# An antibody Fv against MraZ: substitutions at the interface

The starting design is an antibody Fv modelled against MraZ, a bacterial transcriptional regulator. The binding effects and structures described here come from computation, and none has been measured in a laboratory.

Target sequence: MFRGRFFHVMDDKGRITIPPRYREILQERTDRHLIVTNLDGYLIAFPQSEWEVIEQRLSQLSFLRKDFRAFQRLFVSGASECPLDRQGRILLPPSLREYAKLDKDVVLAGAVRCFEIWDRQLWDQEMTRIEAMDSDEVRKELGI

Starting design: VH: QVQLQESGPGLVKPSETLSLTCTVSGFDMSMYYLHWVRQAPGKGLEWLGVIDSDGWESYNTPFTSRLTISVDTSKNQFSLKLSSVTAADTAVYYCARSTGSPLDHWGQGTLVTVSS VL: EIVLTQSPDFQSVTPKEKVTITCRASQSVGGYLHWYQQKPDQSPKLLIKHGFIRESGIPSRFSGSGSGTDFTLTINSLEAEDAATYYCQQSYRAPFTFGQGTKLEIK

Numbering runs sequentially along each chain rather than by an antibody scheme. Binder residues are marked VH or VL, and residues without that mark belong to the target.

The Fv sits across a target loop and two nearby helices. On the loop side, VH Y33 lies against Q27, T30, D31 and R32, while VH D52 and VH D54 form salt bridges with R32. VH S98 and the backbone of VH G100, both in CDR-H3, hydrogen bond to T30. Along the helices, VL Y32 spans R29, S49 and E50, VL K49 pairs with E52, and VL F52 rests on V53 and Q56.

Each step alters the incumbent, the best design so far, and is compared with it.

## CDR-H3 and the contacts around target T30

Q: What happens to binding when the binder carries G to T at VH position 100?

A: Binding is predicted to deteriorate, so the starting design remains the incumbent. VH G100 makes a backbone-to-backbone hydrogen bond with T30, whereas the threonine variant cannot be placed reliably on the target. Threonine branches right next to the backbone and may crowd this part of CDR-H3.

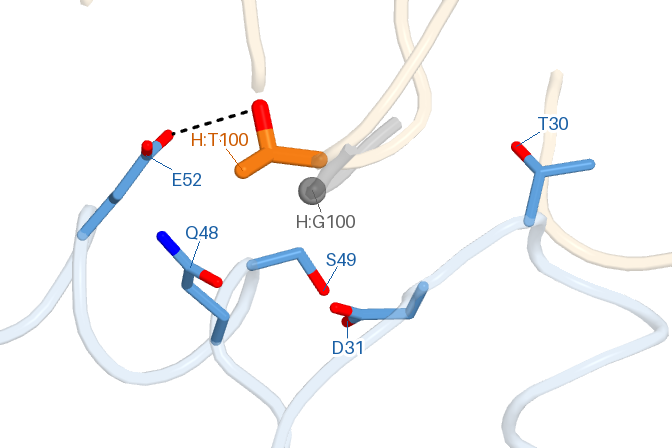
G to T at VH position 100, with the old side chain gray, the new one orange, and target T30, D31, Q48, S49 and E52 blue. Only one of the repeated predictions is pictured each time, with dashes for its possible hydrogen bonds; the text follows the consensus of the predictions, so the two can differ.

Q: How does the binder compare with the incumbent after Y to Q at VH position 33 and F to S at VL position 96?

A: It is expected to underperform by a wide margin, and neither substitution is kept. VH Y33 covers Q27, T30, D31 and R32 and hydrogen bonds to the D31 backbone, while VL F96 presses against T30. The variant has no dependable pose. Losing aromatic surface around the loop is a plausible cause, but the two effects cannot be separated.

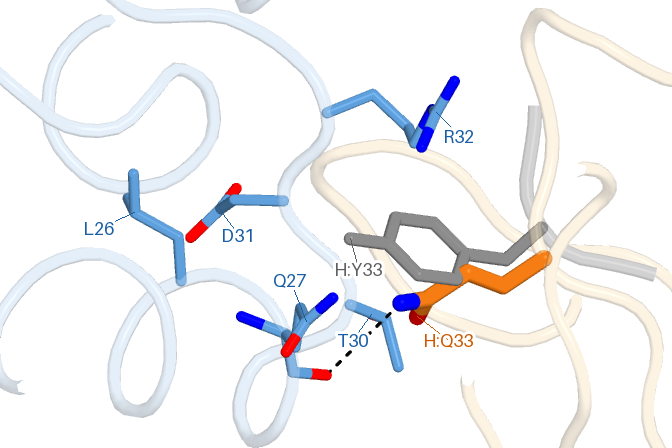
Y to Q at VH position 33, beside target L26, Q27, T30, D31 and R32.

Q: Is G to S at VH position 100 enhancing, neutral or detrimental for affinity?

A: It is predicted to be enhancing, and this variant becomes the incumbent. VH S100 fits against Q48 and S49 and hydrogen bonds to E52, while VL H50 loses its own bond to E52. The backbone bond with T30 passes to VH S101, VH T99 gains a backbone bond with R32, and VH D52 now packs against R32. Serine seems to supply a useful hydroxyl without the branching of threonine.

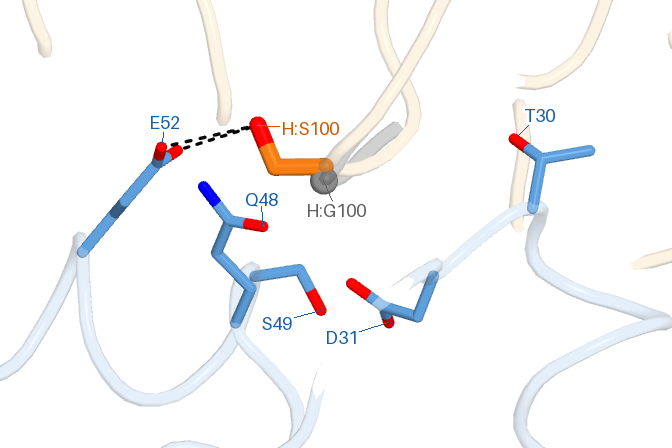
G to S at VH position 100, with target T30, D31, Q48, S49 and E52.

Q: What does S to G at VH position 101 do to binding?

A: Computed binding improves, and the glycine is carried forward. VH S101 bonds to the backbones of R29 and T30, whereas VH G101 keeps only a backbone hydrogen bond to T30. Elsewhere, VH S100 gains a backbone bond with T30, VH W56 reaches E28, and VL H50 recovers its bond to E52. The bonds from VH Y33 to D31 and from VL Y32 to S49 disappear. The flexibility of glycine may let CDR-H3 settle more comfortably against the target loop.

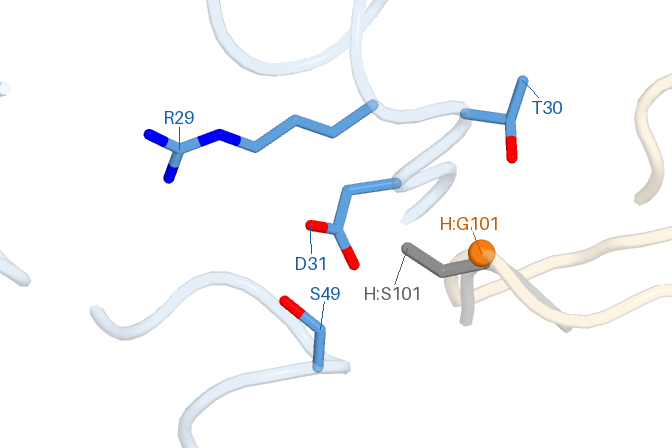
S to G at VH position 101, near target R29, T30, D31 and S49.

## CDR-L2 and CDR-H2 on the flanks

Q: How does F to I at VL position 52 fare against the incumbent?

A: It is predicted to fall far short, so phenylalanine stays. The ring of VL F52 lies on V53 and Q56 of a target helix, but isoleucine only grazes V53. New packing between VL I53 and E52 does not compensate. The shorter, branched side chain apparently cannot cover this surface as a flat ring does.

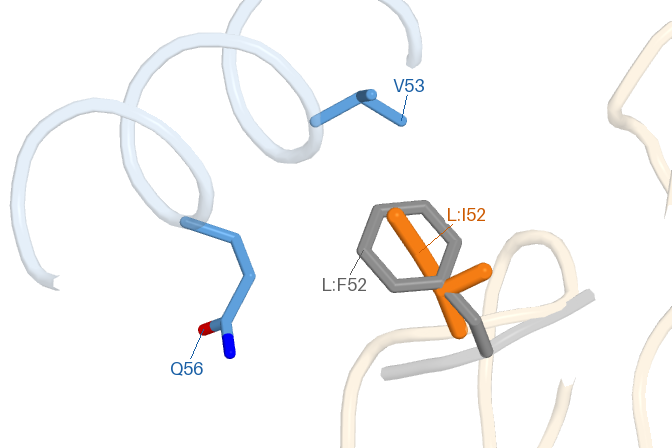
F to I at VL position 52, facing target V53 and Q56.

Q: Would you class V to L at VH position 50 as enhancing, neutral or detrimental?

A: It is strongly detrimental in the prediction, and valine is retained. Either residue makes only glancing contact with T30. With leucine, VL H50 gains packing against E52, but VH W56 loses E28, and the hydrogen bonds from VH S98 to T30 and from VL Y32 to R29 are gone. This suggests that extra bulk here displaces neighbours that do engage the target.

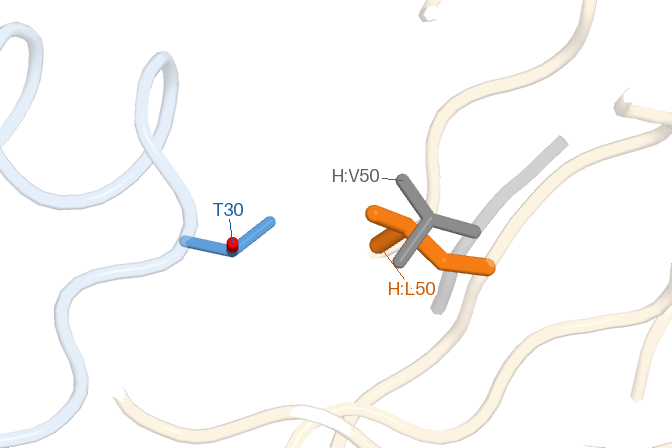
V to L at VH position 50, with target T30.

Q: How does binding respond to D to Q at VH position 54?

A: Binding is expected to improve, and the substitution joins the incumbent. VH D54 forms a salt bridge with R32 and leans on R86. Glutamine gives up the salt bridge and keeps the R86 packing, so the contacts alone do not explain the gain. One possibility is that a neutral amide costs less to remove from water than a carboxylate.

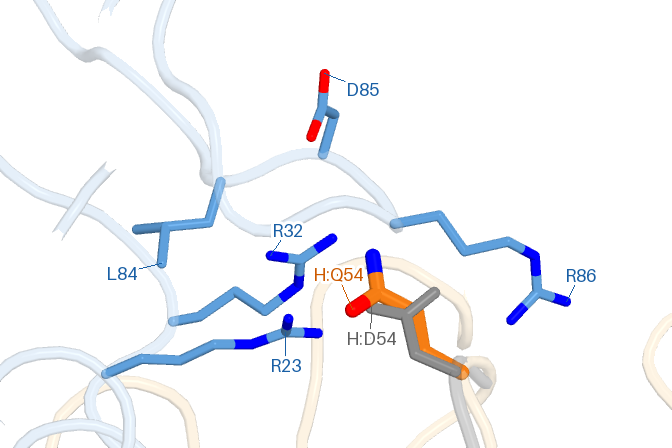
D to Q at VH position 54, among target R23, R32, L84, D85 and R86.

## Side chains over the target loop and helices

Q: Where do Y to R at VH position 33 and W to I at VH position 56 leave the binder relative to the incumbent?

A: They leave it far behind in predicted binding, and both are dropped. In the incumbent, VH Y33 lies across T30, D31 and R32, and VH W56 covers Q27 and E28. No trustworthy pose emerges for the variant. Arginine could be repelled by R32, and isoleucine offers much less surface than tryptophan, so either or both may be responsible.

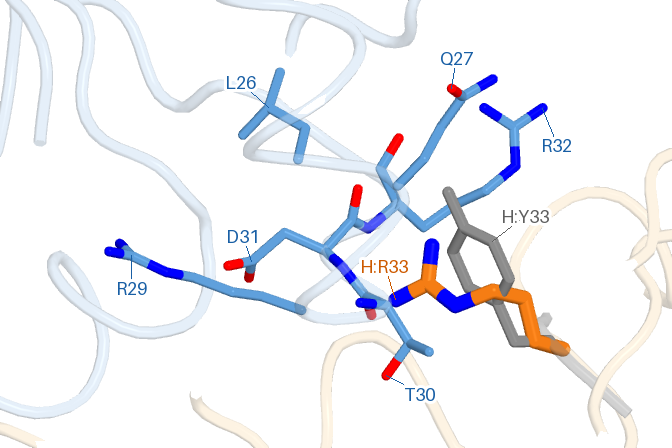
Y to R at VH position 33, with the variant laid onto the earlier design's pose beside target Q27, T30, D31 and R32.

Q: Taken together, are Y to E at VL position 32 and I to Q at VL position 53 enhancing, neutral or detrimental?

A: They are computed to be highly detrimental, and the incumbent stands. VL Y32 hydrogen bonds to R29 and E50 and packs against R29 and S49, while VL I53 sits on V53 and Q56. The variant's placement is too uncertain to assign contacts. Glutamate might pair with R29, but it also removes the ring and puts a negative charge near E50. Glutamine, meanwhile, makes a hydrophobic contact residue polar. Either substitution could account for the loss.

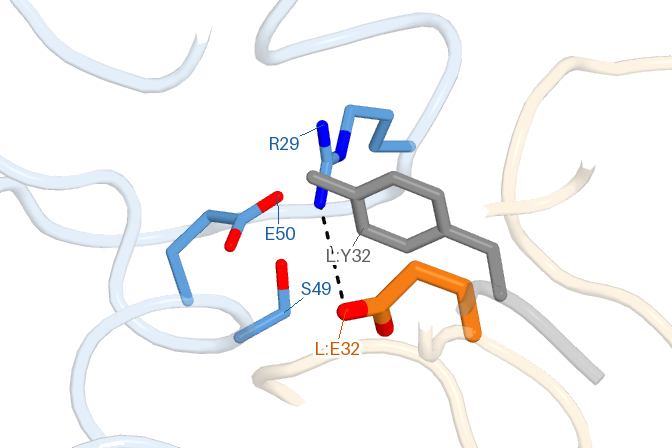
Y to E at VL position 32, next to target R29, S49 and E50.

Q: What happens to binding with W to Y at VH position 56 and I to Y at VL position 53?

A: Modelled binding deteriorates sharply, so neither is adopted. The incumbent has VH W56 against Q27 and E28 and VL I53 against V53 and Q56, whereas the variant finds no reliable position. Tyrosine may be too small at the first site or too bulky at the second, and this step cannot tell which.

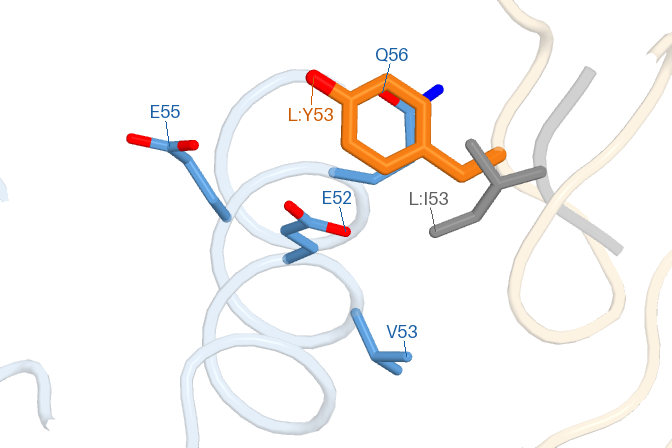
I to Y at VL position 53, alongside target E52, V53, E55 and Q56.

## CDR-H2 and CDR-L3

Q: How does D to G at VH position 52 measure up to the incumbent?

A: It is predicted to roughly match the incumbent, which keeps its aspartate. Although VH D52 pairs with R32 in the starting design, it has no persistent target contact by this stage, and glycine has none either. VH S53 gains a hydrogen bond to R32 and VH T99 gains one to H33, while VH Y33 loses its packing against D31. The charge at this position appears dispensable in this background.

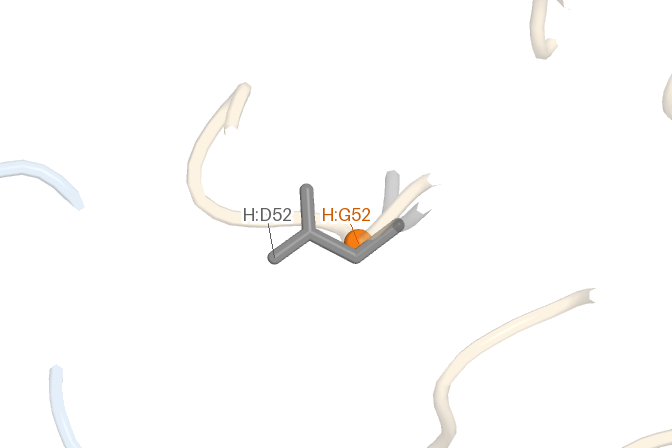
D to G at VH position 52, with no target residue close enough to be drawn.

Q: How would you classify Y to L at VL position 92 combined with A to T at VL position 94: enhancing, neutral or detrimental?

A: The pair enhances predicted affinity, and both enter the incumbent. VL Y92 packs against R29 and bonds to it through the backbone, whereas leucine merely brushes E28 and R29. VL T94 keeps alanine's backbone-to-backbone bond with E28 and adds packing and further hydrogen bonding to that residue. The contacts point toward threonine as the source of the gain, but neither substitution is tested alone.

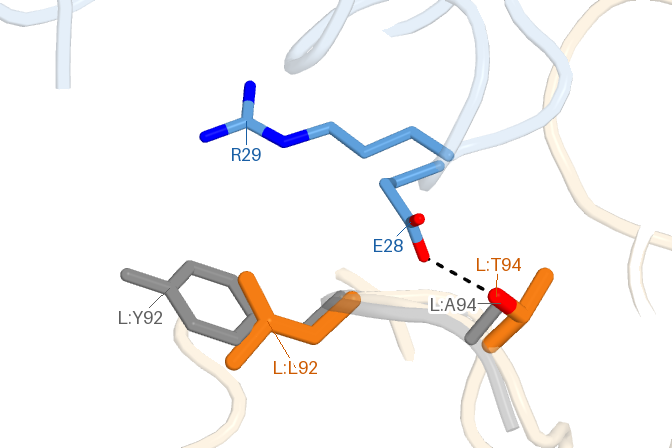
Y to L at VL position 92 and A to T at VL position 94, beside target E28 and R29.

## CDR-H3 and its VH neighbours

Q: What becomes of binding after W to F at VH position 56 and S to N at VH position 100?

A: It is expected to weaken, and the incumbent is unchanged. VH F56 still meets Q27 but lacks tryptophan's contact with E28. VH N100 reproduces serine's contacts with T30, Q48, S49 and E52, although VH T99 loses its hydrogen bond to Q48. Bonds return between VH Y33 and D31, VH D52 and R32, and VL Y32 and S49, without rescuing the variant. The smaller ring or a shift in CDR-H3 could be the cause.

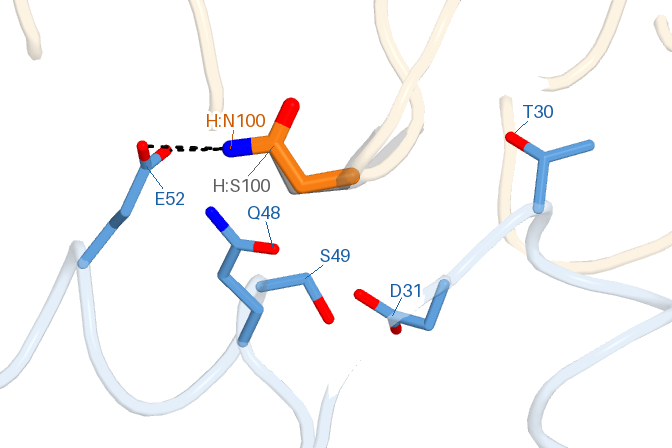
S to N at VH position 100, with target T30, D31, Q48, S49 and E52.

Q: How does a variant with Y to Q at VH position 33 and G to N at VH position 101 compare with the incumbent?

A: It is computed to perform much worse and is set aside. VH Y33 covers T30, D31 and R32, and the VH G101 backbone bonds to T30, but the variant cannot be positioned with confidence. It may suffer from losing the ring, from regaining a side chain at VH position 101, or from both.

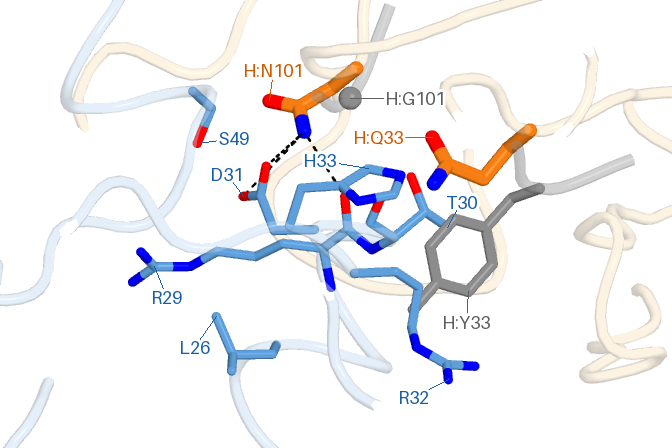
Y to Q at VH position 33 and G to N at VH position 101, around target R29, T30, D31, R32 and S49.

Q: Is the effect of S to F at VH position 98 enhancing, neutral or detrimental?

A: The predicted effect is severely detrimental, so serine remains. VH S98 hydrogen bonds to T30, and with phenylalanine there is no credible pose. The substitution removes the hydroxyl and probably forces a large ring into a space suited to a small residue.

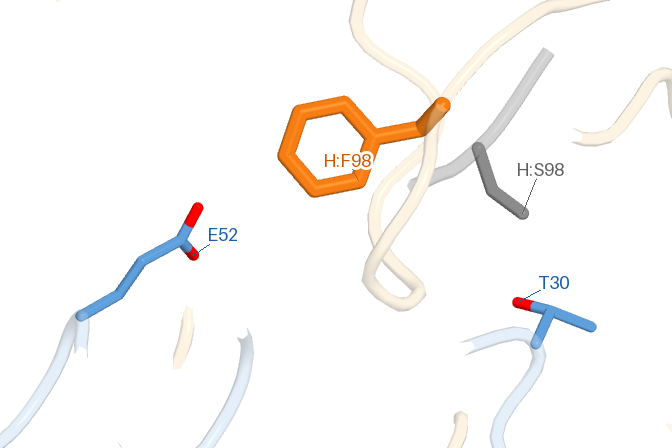
S to F at VH position 98, near target T30 and E52.

## The whole interface

The best design is the variant that adds VL L92 and VL T94 to VH Q54, VH S100 and VH G101. Its predicted binding is far better than that of the starting design, and its interface is modelled with confidence.

Final design: VH: QVQLQESGPGLVKPSETLSLTCTVSGFDMSMYYLHWVRQAPGKGLEWLGVIDSQGWESYNTPFTSRLTISVDTSKNQFSLKLSSVTAADTAVYYCARSTSGPLDHWGQGTLVTVSS VL: EIVLTQSPDFQSVTPKEKVTITCRASQSVGGYLHWYQQKPDQSPKLLIKHGFIRESGIPSRFSGSGSGTDFTLTINSLEAEDAATYYCQQSLRTPFTFGQGTKLEIK

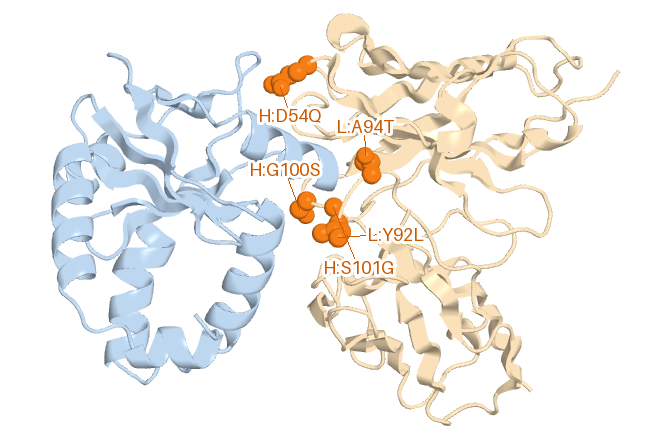
The whole final complex, with the target pale blue, the binder pale orange, and side chains that differ from the start as orange spheres.

The predictions favor a compact CDR-H3 against the target loop from T30 to R32. VH S98, T99, S100 and G101 hydrogen bond to that loop, largely through their backbones, and the small polar residues at VH positions 99 and 100 also engage Q48 and E52.

Around this center, they favor broad aromatic side chains: VH Y33 and VL F96 on the loop, VH W56 over Q27 and E28, VL Y32 between R29 and S49, and VL F52, beside the hydrophobic VL I53, on V53 and Q56. Of these, only VL F52 is tested alone. Polar contacts complete the site, with VH Q54 at R86 and the L84 backbone, VL K49 and VL H50 at E52, and VL T94, introduced together with VL L92, at E28.

The predictions argue against threonine at VH position 100, extra bulk at VH positions 50 and 98, and stripping rings from the aromatic positions above. They show no need to meet R32 with acidic residues at VH positions 52 and 54, which suggests that close fit matters more here than matching every charge.